# Redesigning a nanobody against a glutaredoxin-like protein

The starting design is a nanobody modelled against a glutaredoxin-like protein, which it meets with all three CDR loops and part of its framework.

Starting nanobody: QVQLVESGGGLVQAGGSLRLSCAASGFTFSGYLINWFRRAPGKEREFVAAIISDGDSTFYTDSVQGRFTISRDHAKNTVSLQMNSLRPEDTAVYYCAAENLRRPTSPRYWGQGTRVTVSA

Target: MLLSQKLFVAGSLIRQHCTRTQLPVLTLFTKDPCPLCDEAKAELEPYKHRFELQEVDITLPENRVWFDRYRFDIPVFHLNGQFLMMHRVNSTLLEKHLSKAIEQ

Structure prediction before any mutation:
Amino acid sequence: MLLSQKLFVAGSLIRQHCTRTQLPVLTLFTKDPCPLCDEAKAELEPYKHRFELQEVDITLPENRVWFDRYRFDIPVFHLNGQFLMMHRVNSTLLEKHLSKAIEQ
Amino acid sequence: QVQLVESGGGLVQAGGSLRLSCAASGFTFSGYLINWFRRAPGKEREFVAAIISDGDSTFYTDSVQGRFTISRDHAKNTVSLQMNSLRPEDTAVYYCAAENLRRPTSPRYWGQGTRVTVSA
């Protein structure tokens, strides 16, 4: 969570953007090869400045929970750890949730 | 016991409609992602449709978009799949599955499946 405060006291200082805006994390559950996942990533290009993309390869041993859960559903996307969308990118839903994640 | 029970399958002519239902017992769908999958003869199981039970977001595979509608009934604790304009290639066993979004490490529940046959 970003704690960007409005810094205004005394002027302009706050900052430290320590409070720096951190982008929400969009997690893509995927594997190699996954043509639908590749298409989904292409559809995300216009938005890529608004999130940090993490890819999780569900076939890796450490990701067995995600393999068991999503192997028939990929691509699957979570935003900040919460399920967002699956199968295809839904631009309307993505825009809605990206806007909410930043406004906090 | 926790169970998912599908119903509504059957034999129908191409162009016809069927409505599948998935009922949960032993838990409620609140906070769950509910999916329909299908397995056609000789093929692997594939995703068909899904709904988030708290938010009404729905998702569909391309081949059923515009023909199938997934919906939920909170009061009856059921999820339905309305299948219109059915084609022979929709012939499959259809499975309901449910996943608890609030406990991401919990196992997914599966139903036993209901058979749909679409004759030419």

Numbering is sequential along each chain, and residues are the nanobody's unless marked as the target's. Leu33, Phe47, Ile52, Phe59 and Leu101 cover a hydrophobic strand carrying target Phe83, Met85 and Met86. CDR3 meets target Arg69, Tyr70 and Asp73, while the framework also reaches target Phe72 and Arg88. All structures and binding effects here are computed, not measured.

## Variant 1

Is Glu99Tyr with Pro104Trp harmful or helpful?

Prediction: Very harmful, apparently. In the baseline, the best design so far, target Arg69 forms a salt bridge with Glu99 and a backbone hydrogen bond with Pro104. The variant has no reliable pose; two aromatic rings may crowd this area.

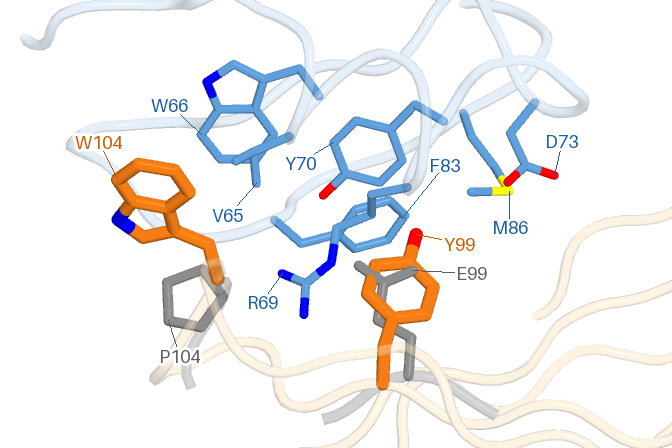
Glu99Tyr and Pro104Trp (old side chains gray, new orange) near target Arg69 and Tyr70 (blue). In every panel, a dashed line is a polar contact in that particular model; a bond that most other predictions lack is treated as absent in the text.

## Variant 2

Does Ile52Met raise binding?

Prediction: It doesn't; it lowers it sharply. Ile52 in CDR2 rests against target Phe83, whereas the variant cannot be placed confidently. A longer, unbranched side chain may fit poorly here.

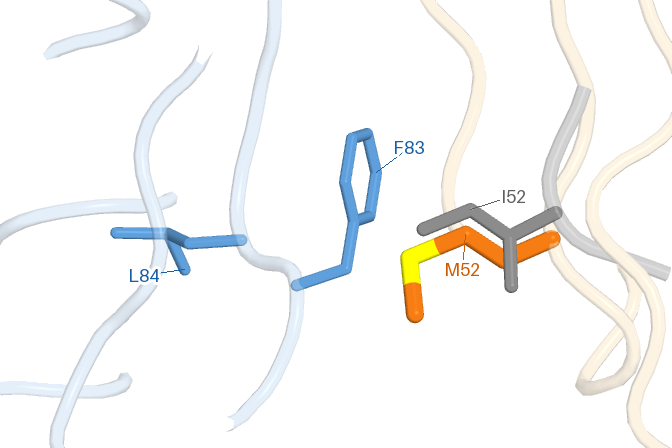
Ile52Met beside target Phe83 and Leu84.

## Variant 3

Before Thr105Asp goes on the order sheet, does it hurt binding?

Prediction: No, it helps, and becomes the baseline. Both CDR3 side chains only graze target Arg69, so contacts don't explain the gain, though charge attraction might.

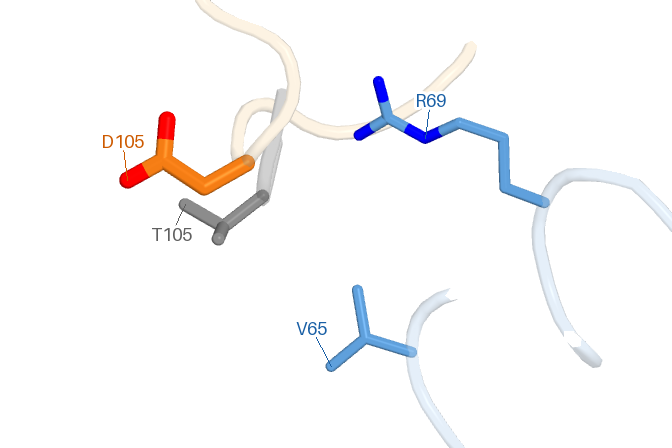
Thr105Asp near target Val65 and Arg69.

## Variant 4

Phe59Met with Ser106Trp: better binder, worse binder, or equivalent?

Prediction: Much worse. Phe59 in CDR2 covers target Phe83, Met85, Met86 and Leu93, and Ser106 has a backbone hydrogen bond with target Arg69. No dependable pose remains, perhaps through lost ring packing or added CDR3 bulk.

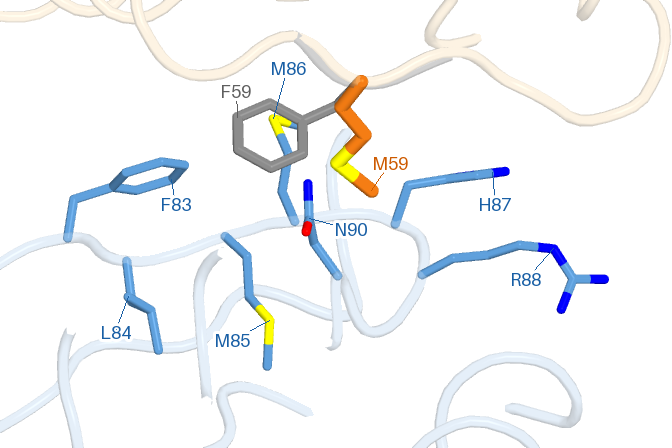
Phe59Met, overlaid on the baseline pose, near target Met85 and Met86.

## Variant 5

True or false: does Glu99Gln with Leu101His bind less tightly than the baseline?

Prediction: True, far less tightly. These replacements remove the charge pairing with target Arg69 and make the residue against target Phe83 more polar. The pose is uncertain, and neither change can be singled out.

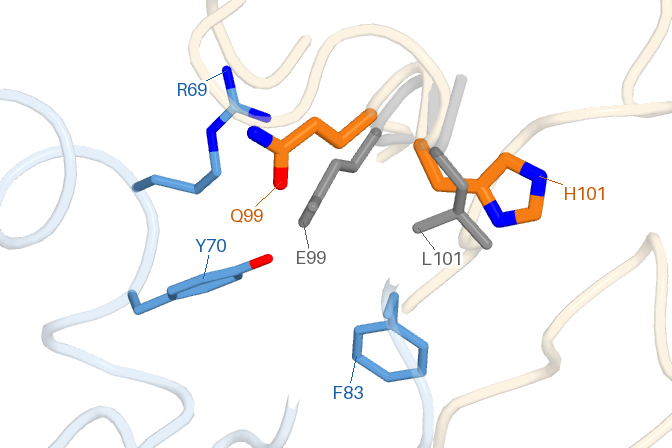
Glu99Gln and Leu101His, overlaid on the baseline pose, near target Arg69 and Phe83.

## Variant 6

Would Phe59Tyr hurt the nanobody's grip?

Prediction: Yes, it would weaken binding. Tyrosine keeps contact with target Met85 and Met86 but loses target Phe83 and Leu93. Its hydroxyl may suit this hydrophobic patch poorly, although Tyr60 gains a backbone hydrogen bond with target His87.

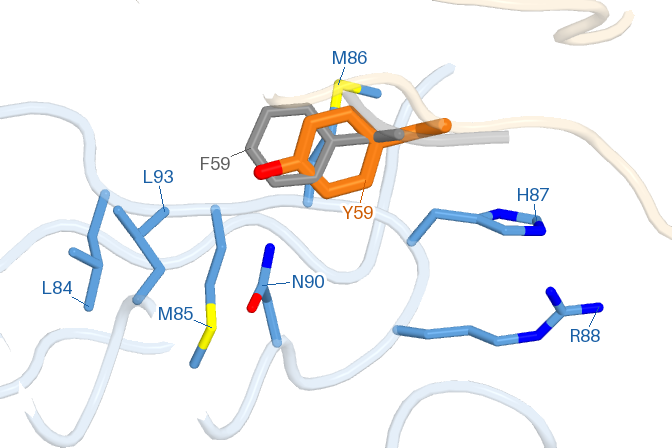
Phe59Tyr beside target Met85, Met86 and Leu93.

## Variant 7

Is Ser57Asp with Glu99Leu harmful or helpful?

Prediction: Helpful, apparently, and both join the baseline. Asp57 in CDR2 packs against target Leu93, which serine only brushed. Leu99 gives up glutamate's salt bridge and hydrogen bond but still lies against target Arg69 and Tyr70, suggesting that packing suffices there. Target Arg69 gains a backbone hydrogen bond with Asn100 and loses one with Ser106, while Ala50 now meets target Met86. Neither replacement can take sole credit.

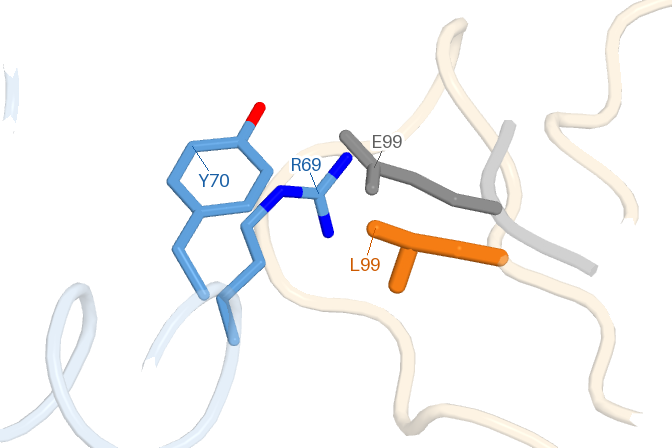
Glu99Leu beside target Arg69 and Tyr70.

## Variant 8

Does Phe59Met with Ser106Trp raise binding on this baseline?

Prediction: It doesn't; binding again falls steeply, with no trustworthy pose. Ser106 now only skims target Arg69, so losing Phe59's ring or accommodating tryptophan seems a likelier cause than a broken hydrogen bond.

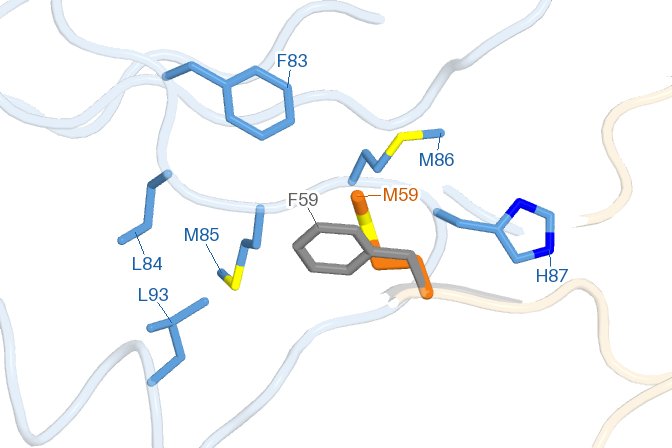
Phe59Met, overlaid on the baseline pose, near target Met86 and Leu93.

## Variant 9

Before Phe59Arg with Pro104Gly is ordered, does the pair hurt binding?

Prediction: Yes, binding suffers. Position 59 leaves target Met85, Met86 and Leu93 for target His87, perhaps because charge suits that patch poorly. The pose shifts, separating Leu33 from target Phe83 and Phe47 from target Met86. Gly104 keeps the backbone hydrogen bond with target Arg69.

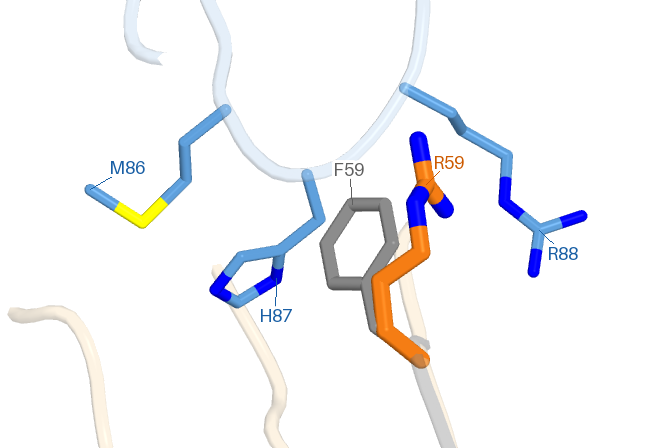
Phe59Arg near target Met86 and His87, with the baseline overlaid on the new pose.

## Variant 10

Leu33Ile: better binder, worse binder, or equivalent?

Prediction: Much worse. Both isomers in CDR1 touch target Phe83 and Met86. Ala50 loses target Met86 and Phe37 gains target Asp73, which hardly explains so large a drop. Branching nearer the backbone may disturb the fit.

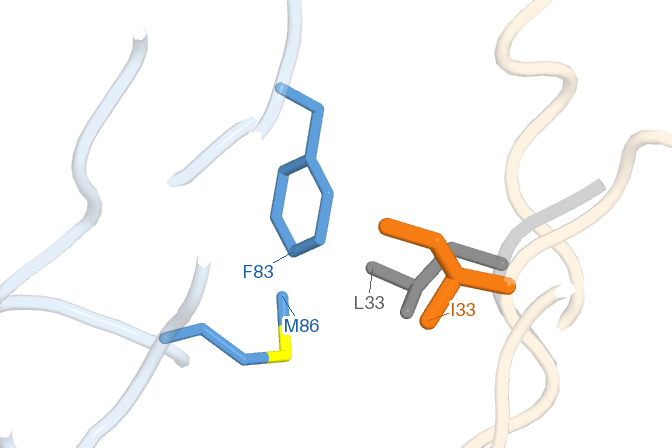
Leu33Ile beside target Phe83 and Met86.

## Variant 11

True or false: does Leu101Ile bind less tightly than the baseline?

Prediction: True, it binds less tightly. This CDR3 position still meets target Phe83, but Ala50 loses target Met86. Since both isomers are hydrophobic, shape probably matters.

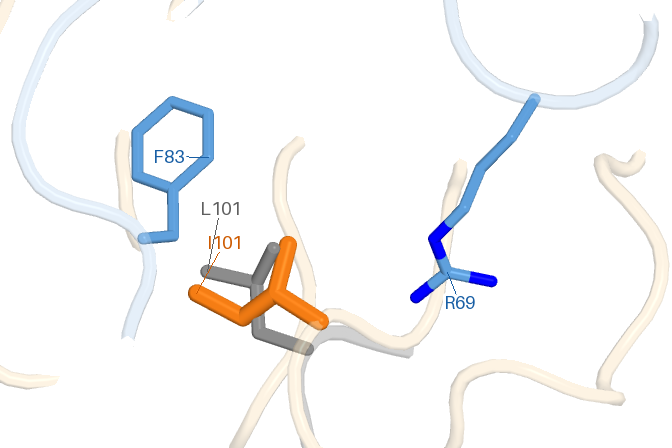
Leu101Ile near target Arg69 and Phe83.

## Variant 12

Would Pro104Thr with Arg108Gln hurt the grip?

Prediction: Yes, badly. In the baseline, both residues hydrogen-bond with target Arg69, and Arg108 forms a salt bridge with target Asp73. The variant's placement is uncertain. Neutral glutamine cannot supply that bridge, a plausible but unisolated cause.

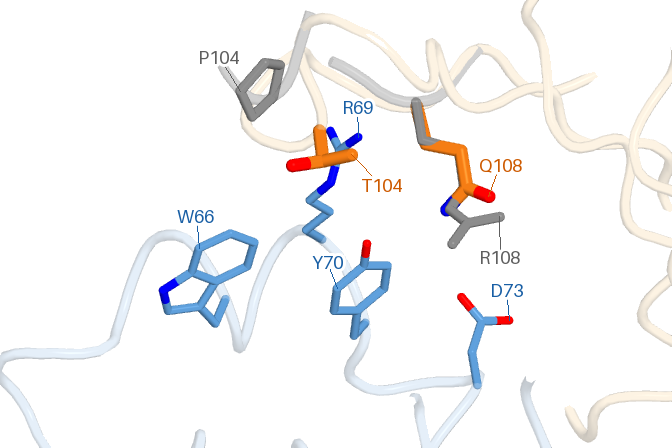
Pro104Thr and Arg108Gln, overlaid on the baseline pose, near target Arg69 and Asp73.

## Variant 13

Is Asn35Ile with Ala50Phe harmful or helpful?

Prediction: Very harmful, apparently. Isoleucine cannot reproduce Asn35's hydrogen bond to target Asp73, and phenylalanine may be too large where Ala50 meets target Met86. No convincing pose emerges.

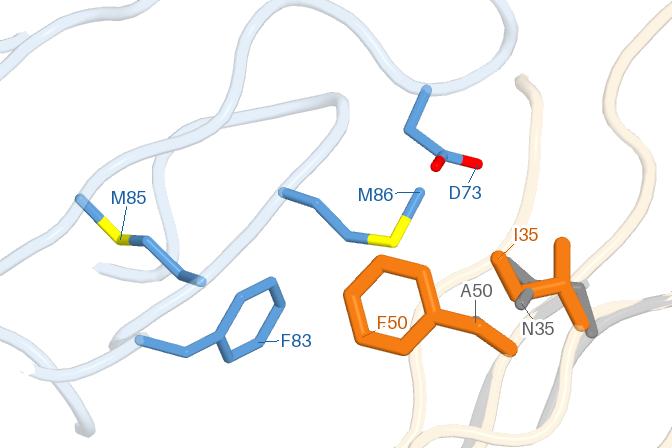
Asn35Ile and Ala50Phe, overlaid on the baseline pose, near target Asp73 and Met86.

## Variant 14

Does Phe59Ile with Leu99Trp raise binding?

Prediction: It doesn't; it lowers it greatly. Ile59 retains only target Met86, and Asp57 loses target Leu93. Trp99 adds target Phe83 to leucine's contacts, but Asn100 loses its bond with target Arg69. The extra CDR3 contact seemingly cannot offset these losses.

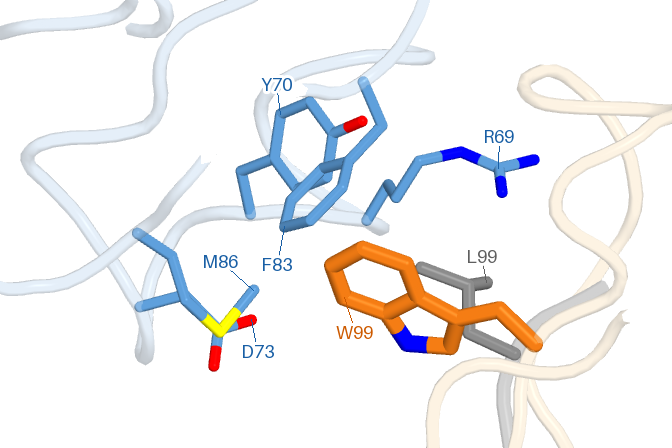
Leu99Trp among target Arg69, Tyr70 and Phe83.

## Variant 15

Before Ala50Phe with Arg103Asp is ordered, does the pair hurt binding?

Prediction: Yes, severely. Phe50 touches target Met86 and His87 but may push its neighbours away: Phe47, Ile52 and Asp57 lose target Met86, Phe83 and Leu93, respectively. Position 103 scarcely reaches target Arg69 with either charge.

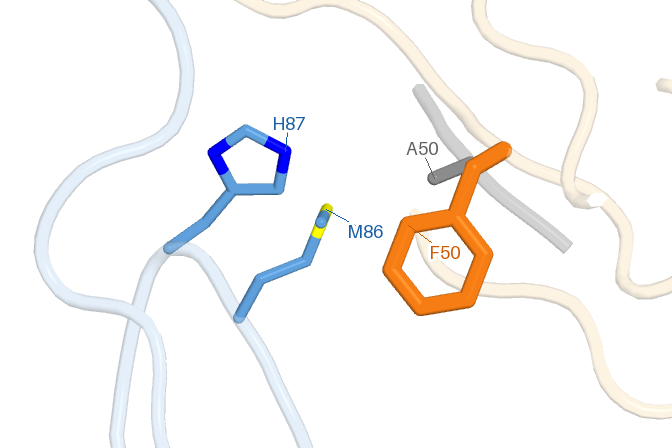
Ala50Phe beside target Met86 and His87.

## Variant 16

Ile52Thr with Pro104Gln: better binder, worse binder, or equivalent?

Prediction: Better binder, and both are carried forward. Thr52, branched like isoleucine but smaller, stays against target Phe83. Gln104 keeps the backbone hydrogen bond with target Arg69 and extends to target Trp66, while Ala50 loses target Met86. Glutamine's reach may help, but the two contributions cannot be separated.

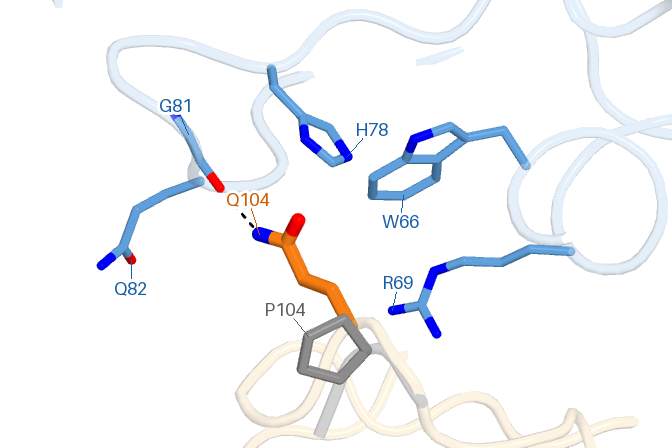
Pro104Gln beside target Trp66 and Arg69.

## Variant 17

True or false: does Leu101Asp with Arg108Met bind less tightly than the baseline?

Prediction: True, far less tightly, and without a reliable pose. Aspartate puts charge where leucine covered target Phe83, and methionine cannot form arginine's salt bridge with target Asp73. Either could be responsible.

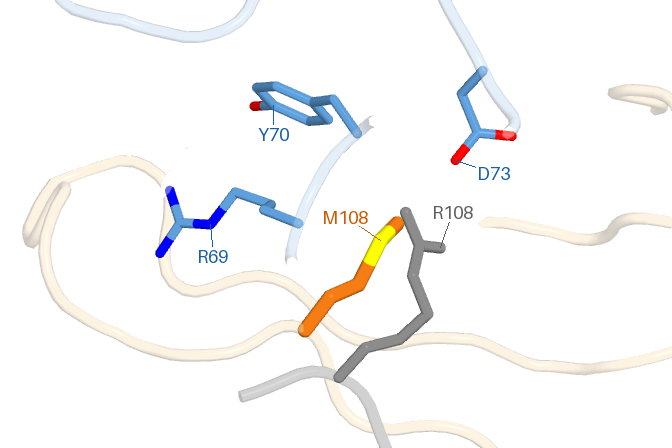
Arg108Met near target Arg69 and Asp73.

## Variant 18

Would Leu33Met with Arg108His hurt the grip?

Prediction: Yes, it would weaken it greatly, leaving the pose unresolved. Flexible methionine may not match leucine's fit against target Phe83 and Met86, while shorter, mostly neutral histidine probably pairs poorly with target Asp73.

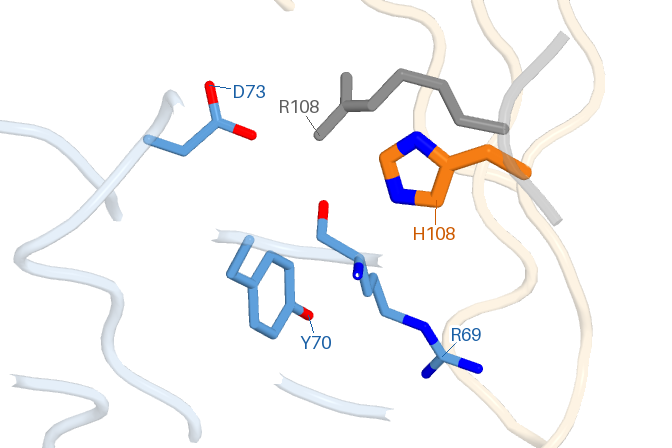
Arg108His near target Arg69 and Asp73.

## What this target wants

The best design combines Ile52Thr, Ser57Asp, Glu99Leu, Pro104Gln and Thr105Asp. Its predicted binding is far better than the starting design's, with moderate confidence in the modelled interface.

Final nanobody: QVQLVESGGGLVQAGGSLRLSCAASGFTFSGYLINWFRRAPGKEREFVAAITSDGDDTFYTDSVQGRFTISRDHAKNTVSLQMNSLRPEDTAVYYCAALNLRRQDSPRYWGQGTRVTVSA

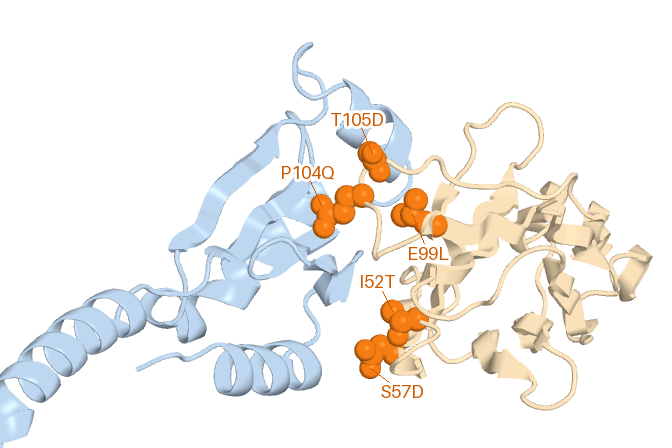
The final complex, with the target pale blue, the nanobody pale orange and changed side chains as orange spheres.

The predictions favor closely fitted hydrophobic cover over target Phe83, Met85 and Met86: leucine at nanobody positions 33 and 101, phenylalanine at 59, a compact branched residue at 52 and a small one at 50. Framework Phe37, Arg45 and Trp110 meet target Phe72, and Asp62 pairs with target Arg88.

Around target Arg69, they favor aspartate at nanobody position 105 and keeping Arg108 paired with target Asp73. Asp57 with Leu99, and Thr52 with Gln104, are supported only as pairs.

They disfavor isoleucine at nanobody position 33 or 101, methionine at 52 and tyrosine at 59. Less directly, paired replacements argue against aromatic bulk at 50, 99 or 106, polar residues at 101, and removing the ring at 59 or the charge at 108.